# Mutational analysis of a nanobody against a putative Bacillales lipoprotein

The starting design was a 125-residue nanobody (VHH) that sat against its target, a putative lipoprotein from Bacillales, mainly through CDR3. All structures and binding outcomes described here were computed, not measured.

Target sequence: MEVEEHYINVQKRIGDEAYYEDINVITDREQVQKVKQIINKIEWKIGVKLKMDRPADYRFTFQYTNPEVKEHERLYEIWLNPYKDRLQLIIDSESKYAIADKINSAELFEILTGEKLSDQ

Starting nanobody: EVQLLESGGGLVQPGGSLRLSCAASGRTFSDYSIGWFRQAPGKGREFVATIYSYNGRTYYGDSVKGRFTISRDNSKNTAYLQMNSLRAEDTAVYYCAADELFAFVPTSEEVYDYWGQGTQVTVSS

Structure prediction before any mutation:
Amino acid sequence: MEVEEHYINVQKRIGDEAYYEDINVITDREQVQKVKQIINKIEWKIGVKLKMDRPADYRFTFQYTNPEVKEHERLYEIWLNPYKDRLQLIIDSESKYAIADKINSAELFEILTGEKLSDQ
Amino acid sequence: EVQLLESGGGLVQPGGSLRLSCAASGRTFSDYSIGWFRQAPGKGREFVATIYSYNGRTYYGDSVKGRFTISRDNSKNTAYLQMNSLRAEDTAVYYCAADELFAFVPTSEEVYDYWGQGTQVTVSS
């Protein structure tokens, strides 16, 4: 079987509206695998369409390094909690959401942004 | 997991007052925003009030603004709903609900995963 490699594009919200700036591209295999591991082990809940009071603080996608591989792009949306120690994630196209614990939140945020969650 | 238990319901005359309590057990109460919803017979659940965990910000349904006050005491793991100037239309089963409200609009029941069993409030002469 062929293993298809991914990279990760990361965006950050600019201002109060849903405008986003590309802030990082993660191509390191070990870091991409760590993000996948976190995503696979957090508990996803299937919810009804949820109303949010603001656009996501960050967004990211997995993209194939091989442009000939076609897959539905899945957008992960992230909000920081007020204490800046946990992340909420939503996959809107699948009506799924999760709240990561403090350890997974800190690790995920640092891989995606290069910054510590506690410094925010 | 958090477990919620409402108390303080009962029978009261119009114009009277009642205070409901929502006692939480299990995980850390201070992480949860607390909401109150009510359900009259034959009707859906109606949003009453929410108090946020992180800043104490409160939201009220239009039908209770100015009459009801939501509060919390994190040292007692308890939220309260002070209901003043009660009317017959306030008659319902009152439910407390809890969640970590990062960015959810707090008035929708779908954002709350944890619910109490409810306490009856009856306003009648």
């Amino acid at each position: 079987m062929e293993v298809e490699e991914h990279y990760i594009n990361v965006q950050k919200r600019i201002g109060d509206e849903a405008y986003y700036e590309d802030i990082n591209v993660i191509t390191d295999r070990e870091q991409v695998q760590k993000v996948k591991q976190i995503i696979n082990k957090i508990e996803w809940k299937i919810g009804v369409k949820l109303k949010m009071d603001r656009p996501a603080d960050y967004r990211f996608t997995f993209q194939y390094t091989n442009p000939e591989v076609k897959e539905h792009e899945r957008l992960y949306e992230i909000w920081l909690n007020p204490y800046k120690d946990r992340l909420q994630l939503i996959i809107d196209s699948e009506s799924k959401y999760a709240i990561a614990d403090k350890i997974n939140s800190a690790e995920l945020f640092e891989i995606l942004t290069g910054e510590k969650l506690s410094d925010q | 997991e958090v477990q919620l238990l409402e108390s303080g319901g009962g029978l009261v005359q119009p114009g009277g007052s009642l205070r409901l309590s929502c006692a939480a057990s299990g995980r850390t109460f201070s992480d949860y925003s607390i909401g109150w919803f009510r359900q009259a017979p034959g009707k859906g659940r109606e949003f009453v009030a929410t108090i946020y965990s992180y800043n104490g910000r409160t939201y009220y349904g239009d039908s209770v603004k100015g009459r009801f006050t939501i509060s919390r005491d994190n040292s007692k793991n308890t939220a309260y709903l002070q209901m003043n100037s009660l009317r017959a239309e306030d008659t319902a089963v009152y439910y407390c609900a809890a969640d970590e409200l990062f960015a959810f609009v707090p008035t929708s029941e779908e954002v709350y995963d944890y619910w109490g069993q409810g306490t009856q409030v009856t306003v009648s002469s």

Residues are numbered sequentially along each chain, not by an antibody scheme. In CDR3, Phe102 lay against target Leu80, Asn81, Arg86, Leu87, Gln88 and Ile99, and Phe104 against target Leu50, Met52, Gln88 and Tyr97. Binder Ala103 and Val105 formed backbone-to-backbone hydrogen bonds with target Asp53 and Lys51, respectively, while binder Glu100 and Asp113 formed salt bridges with target Arg86 and Lys45. Binder Glu110 touched target Val48, and Tyr54 of CDR2 rested on target Pro82 and Tyr83.

## 1. Y54F/F102R/V105A/S108Y

Y54F/F102R/V105A/S108Y was predicted to diminish binding sharply relative to the starting design, the first incumbent. The variant could not be placed reliably on the target. Putting a charged arginine into the largely hydrophobic surroundings of binder Phe102 was a plausible cause, but the mutations were not separated.

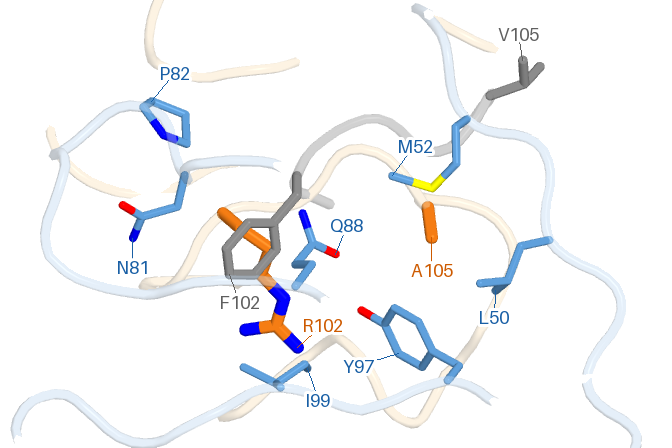
F102R/V105A is shown with old side chains in gray, new ones in orange and target residues, including Met52, Gln88 and Ile99, in blue. In every panel, a dashed line is a polar contact in that particular model; a bond that most other predictions lack is treated as absent in the text.

## 2. Y54I/E100D

Predicted affinity was much lower with Y54I/E100D. No dependable pose emerged. The shorter aspartate may have reached target Arg86 less easily, and isoleucine lacked the flat ring that had rested on target Pro82 and Tyr83.

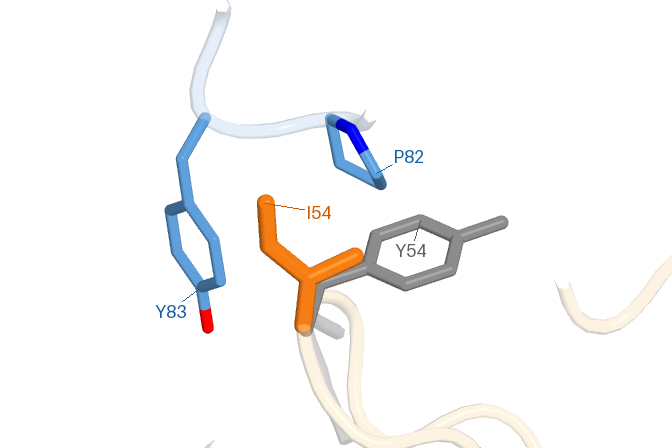
Y54I is laid onto the earlier design's pose beside target Pro82 and Tyr83.

## 3. Y54H/E110K

Y54H/E110K was predicted to be harmless but no improvement, so the incumbent stayed. Binder His54 kept the contacts with target Pro82 and Tyr83 and added a backbone hydrogen bond to the latter, while binder Lys110 only grazed target Val48. Neither original side chain appeared essential, although opposing effects could have cancelled.

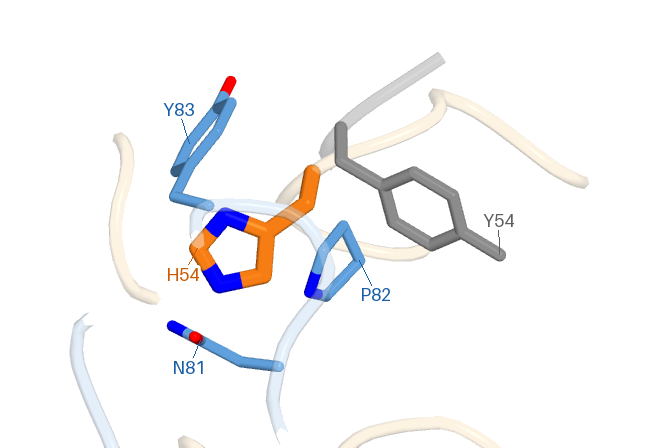
Y54H is shown with target Asn81, Pro82 and Tyr83.

## 4. D99S/A103F

D99S/A103F was computed to be favorable and became the incumbent. Like alanine, binder Phe103 bonded to the backbone of target Asp53 and touched target Arg54 and Trp79, but it also reached target Pro82. Its ring probably filled nonpolar space that a methyl group left empty. Binder position 99 made no consistent contact before or after, though removing its charge may have contributed.

The nanobody also moved. Its Glu100 exchanged the salt bridge with target Arg86 for one with Lys45, its Tyr54 gained a backbone hydrogen bond to target Tyr83, and its Phe102 left target Leu80 and Leu87.

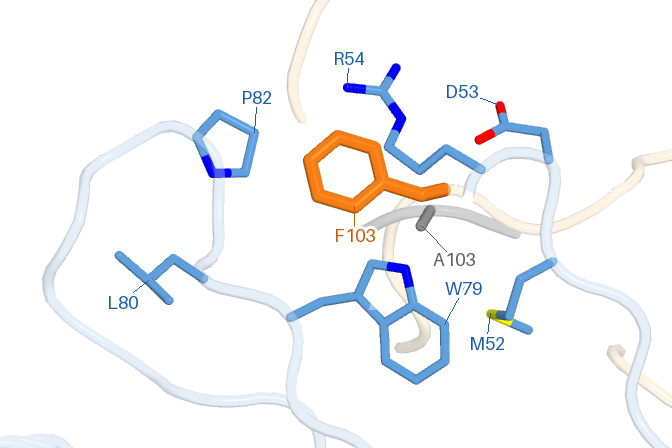
A103F is shown among target Asp53, Arg54, Trp79 and Pro82.

## 5. V105T/S108T

The pair V105T/S108T was predicted to be very harmful. In the incumbent, Val105 lay along target Lys51, Met52 and Asp53, and binder Ser108 also touched that lysine. The mutations added a hydroxyl at one site and a methyl at the other. With the variant's placement uncertain, contacts could not explain so large an effect.

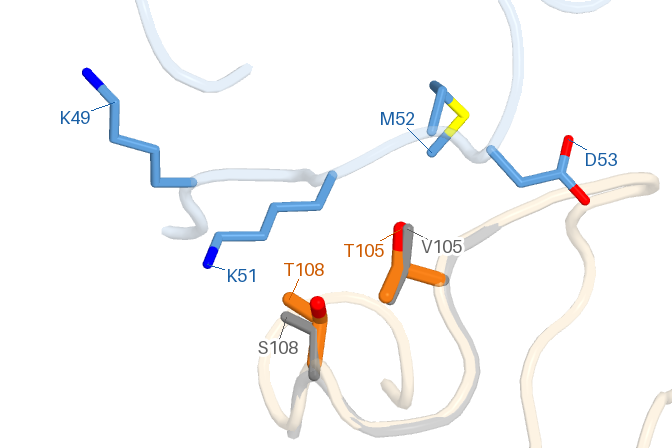
V105T/S108T is superimposed on the earlier design's pose near target Lys51, Met52 and Asp53.

## 6. F102Y/F104W/V105Q/E110V

F102Y/F104W/V105Q/E110V was computed to be strongly unfavorable. No trustworthy complex was obtained. Binder Phe102 had contacted target Asn81, Pro82, Gln88 and Ile99, whereas binder Phe104 now only skimmed the surface. Enlarging both aromatics and lengthening residue 105 may have crowded the loop.

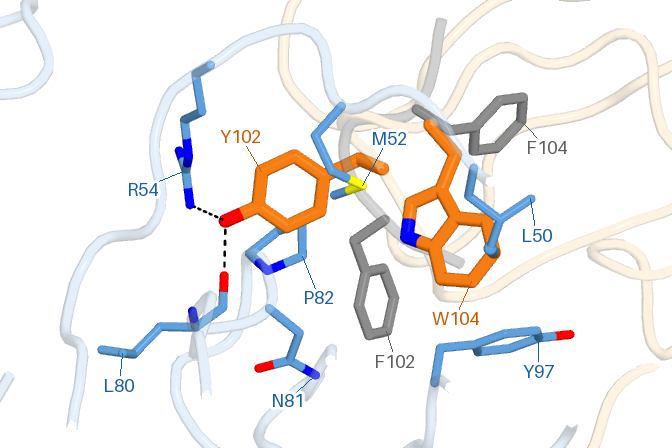
F102Y/F104W is shown with target Leu50, Met52, Asn81, Pro82 and Tyr97.

## 7. V105S/E109D

With V105S/E109D, predicted affinity was lower. Binder Ser105 kept the backbone bond to target Lys51 but lost valine's contacts with target Met52 and Asp53, as might be expected of a smaller side chain. The salt bridge from binder Glu100 to target Lys45 also disappeared. Binder position 109 had no lasting contact in either form, making V105S the likelier cause.

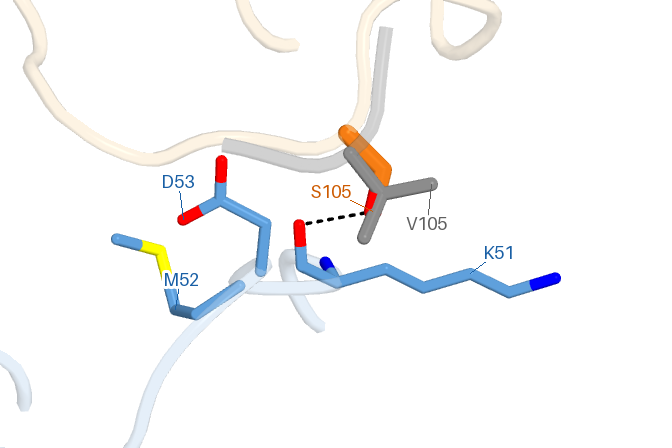
V105S is shown beside target Lys51, Met52 and Asp53.

## 8. Y54N/D113Q

Y54N/D113Q was predicted to boost binding greatly, and both mutations were carried forward. Binder Asn54 retained the contact with target Pro82 and the backbone hydrogen bond to target Tyr83. Binder Gln113 stayed against target Tyr97 but gave up aspartate's hydrogen bond to it and the salt bridge with target Lys45.

The gains appeared elsewhere: binder Glu100 hydrogen-bonded to target Tyr97, and binder Phe102 reached target Leu80 and Arg86. Removing one of two carboxylates that shared a lysine may have let CDR3 settle better, but neither mutation was tested alone.

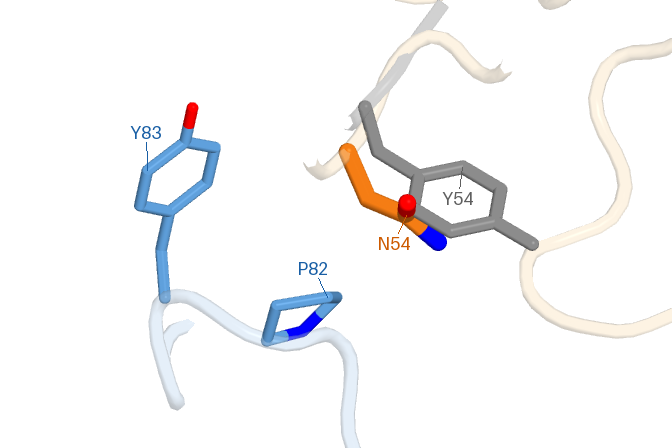
Y54N is shown next to target Pro82 and Tyr83.

## 9. Y52L/S53R/L101T/S108G

Against the new incumbent, Y52L/S53R/L101T/S108G had far lower predicted affinity. Its binding mode was unresolved. Binder Leu101 had occupied a patch formed by target Leu50, Gln88 and Tyr97, which a shorter, more polar threonine would probably cover poorly. The other mutations may have added to the loss.

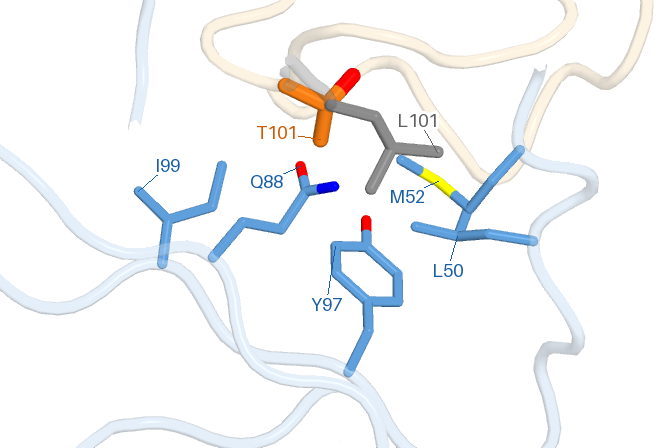
L101T is shown with target Leu50, Gln88, Tyr97 and Ile99.

## 10. F104G/V105S

F104G/V105S was predicted to be severely harmful. Binder position 104 remained in only faint contact, and Ser105 kept just its backbone bond to target Lys51. Binder Glu100 lost its links to target Lys45 and Tyr97, and new backbone hydrogen bonds elsewhere did not compensate. Glycine may have made the loop too flexible.

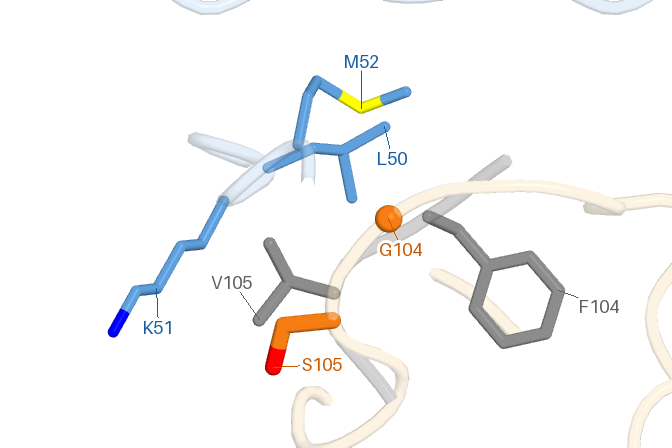
F104G/V105S is shown near target Leu50, Lys51 and Met52, with the old binder laid onto the new pose.

## 11. L101S/F104M

A large drop in predicted affinity followed L101S/F104M. Binder Ser101 only brushed target Leu50, Gln88 and Tyr97, where leucine had fitted closely, while binder Met104 was as peripheral as phenylalanine. Binder Glu100 also separated from target Tyr97. The pattern suggested that this patch needed a hydrophobic side chain from position 101.

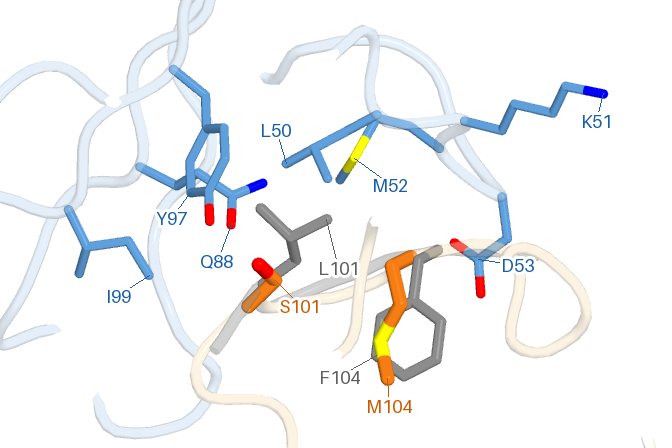
L101S/F104M is shown among target Leu50, Met52, Gln88 and Tyr97.

## 12. F104A/V105S

F104A/V105S was computed to be unfavorable, though less so than its glycine counterpart in design 10. Binder Ala104 stayed marginal, and Ser105 held target Lys51 but lost target Asp53. The backbone bond from binder Asn54 to target Tyr83 was also lost. The comparison favored alanine over glycine at position 104, perhaps because it restrained the backbone more.

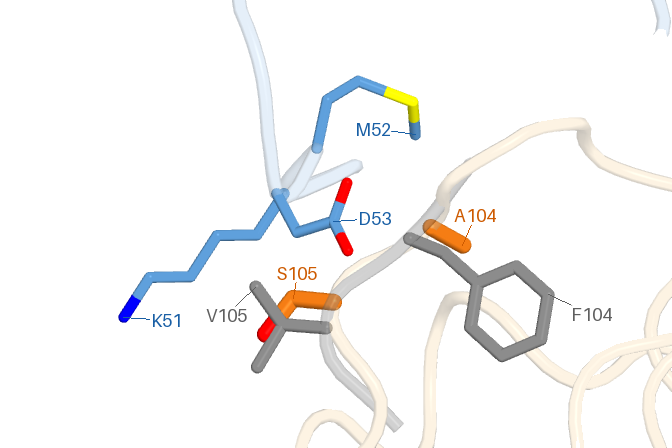
F104A/V105S is shown alongside target Lys51, Met52 and Asp53.

## 13. Y52N/N54W/L101F/S108D

Y52N/N54W/L101F/S108D was predicted to diminish binding substantially. Binder Trp54 and Phe101 kept their predecessors' partners, Asp108 added a hydrogen bond to the backbone of target Lys51, and binder Asn52 lost a faint contact. Elsewhere, binder Glu100 detached from target Tyr97. The bulkier Phe101 might have displaced its neighbor, but the contacts did not clearly account for the size of the loss.

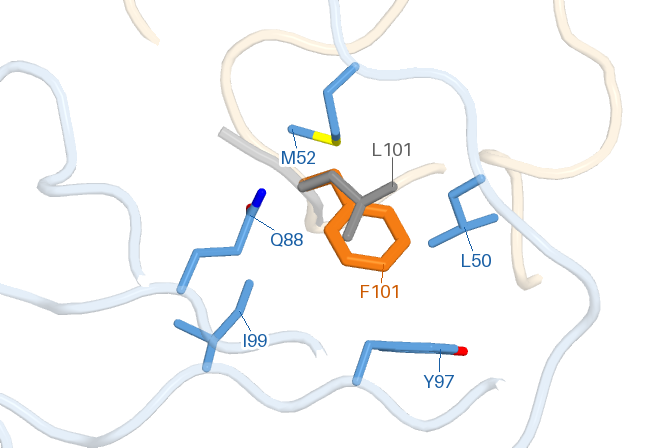
L101F is shown against target Leu50, Gln88 and Tyr97.

## 14. S33N/E100L/F104A/V105S

S33N/E100L/F104A/V105S was predicted to be helpful and became the incumbent. Binder Leu100 gave up glutamate's polar bonds to target Lys45 and Tyr97 and lay against target Arg86 and Ile99, whose aliphatic portions can suit leucine. Binder Asn33, like serine, made no persistent contact, and Ala104 and Ser105 scarcely met the target.

In the altered pose, binder Ser53 hydrogen-bonded to target Tyr83, binder Leu101 reached target Ile99, and binder Phe102 moved onto target Pro82. Because F104A/V105S alone had been unfavorable, the gain evidently depended on E100L, S33N or both, with the contacts pointing to E100L.

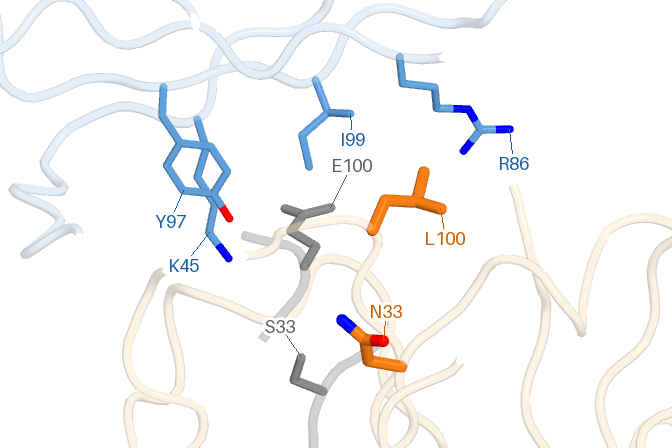
S33N/E100L is shown with target Lys45, Arg86, Tyr97 and Ile99.

## 15. N54Y/L100E/F103A/A104F

N54Y/L100E/F103A/A104F, which restored four starting residues, was computed to be highly unfavorable. The pose changed again, and binder Glu100 regained its bonds to target Lys45 and Tyr97. However, binder Ala103 lost target Asp53, Arg54 and Pro82, and binder Ser53 and Tyr54 lost hydrogen bonds to target Tyr83. The recovered salt bridge apparently could not offset these losses.

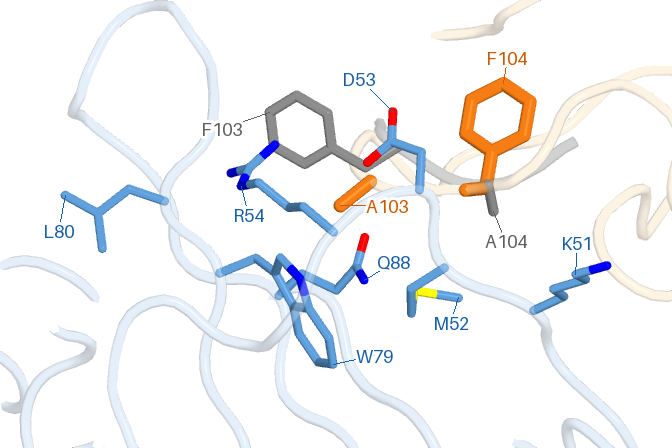
F103A/A104F is shown near target Asp53, Arg54, Trp79 and Gln88.

## 16. N54Y/F102W

Predicted affinity fell steeply with N54Y/F102W. Both new residues lost contact with target Tyr83, and binder Trp102 also lacked the backbone hydrogen bond to target Gln88. Binder Tyr112 lost its bond to target Lys45. The two larger side chains may have competed for room around target Pro82.

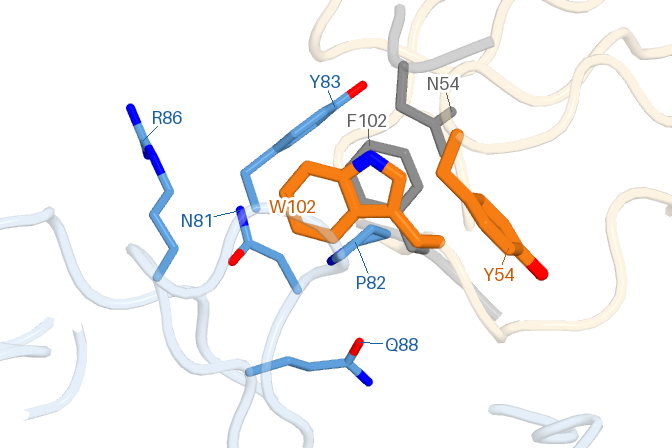
N54Y/F102W is shown with target Asn81, Pro82, Tyr83 and Gln88.

## Final design and target preferences

Design 14 was the best overall, with far higher predicted affinity than the start and a confidently modelled interface. It carried S33N/Y54N/D99S/E100L/A103F/F104A/V105S/D113Q.

Final nanobody: EVQLLESGGGLVQPGGSLRLSCAASGRTFSDYNIGWFRQAPGKGREFVATIYSNNGRTYYGDSVKGRFTISRDNSKNTAYLQMNSLRAEDTAVYYCAASLLFFASPTSEEVYQYWGQGTQVTVSS

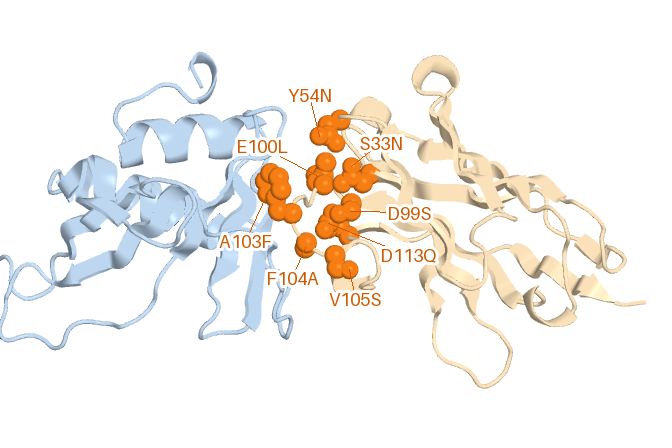
The final complex is shown with the target in pale blue, the binder in pale orange and side chains that differ from the start as orange spheres.

The predictions favored a hydrophobic run at binder positions 100 to 103. Leu100 covered target Arg86 and Ile99; binder Leu101 covered target Leu50, Gln88, Tyr97 and Ile99; binder Phe102 met target Asn81, Pro82 and Tyr83; and binder Phe103 met target Arg54, Trp79 and Pro82. Backbone hydrogen bonds to target Gln88 and Asp53 accompanied this packing.

Around that core, they favored small polar residues at binder positions 53 and 54, bonded to target Tyr83, and a neutral Gln113 beside target Tyr97. Binder Asp31 formed salt bridges with target Arg86 and Lys102, although it was never varied, and binder Glu110 and Tyr112 made backbone hydrogen bonds to target Lys45.

The predictions argued against polar or aromatic replacements for binder Leu101, charged or larger residues at 102, a return to alanine at 103, glycine at 104, and large aromatics in place of Asn54. Trimming positions 104 and 105 was accommodated only alongside S33N/E100L. Since every design combined mutations, these preferences are inferences that may hold only in a similar pose.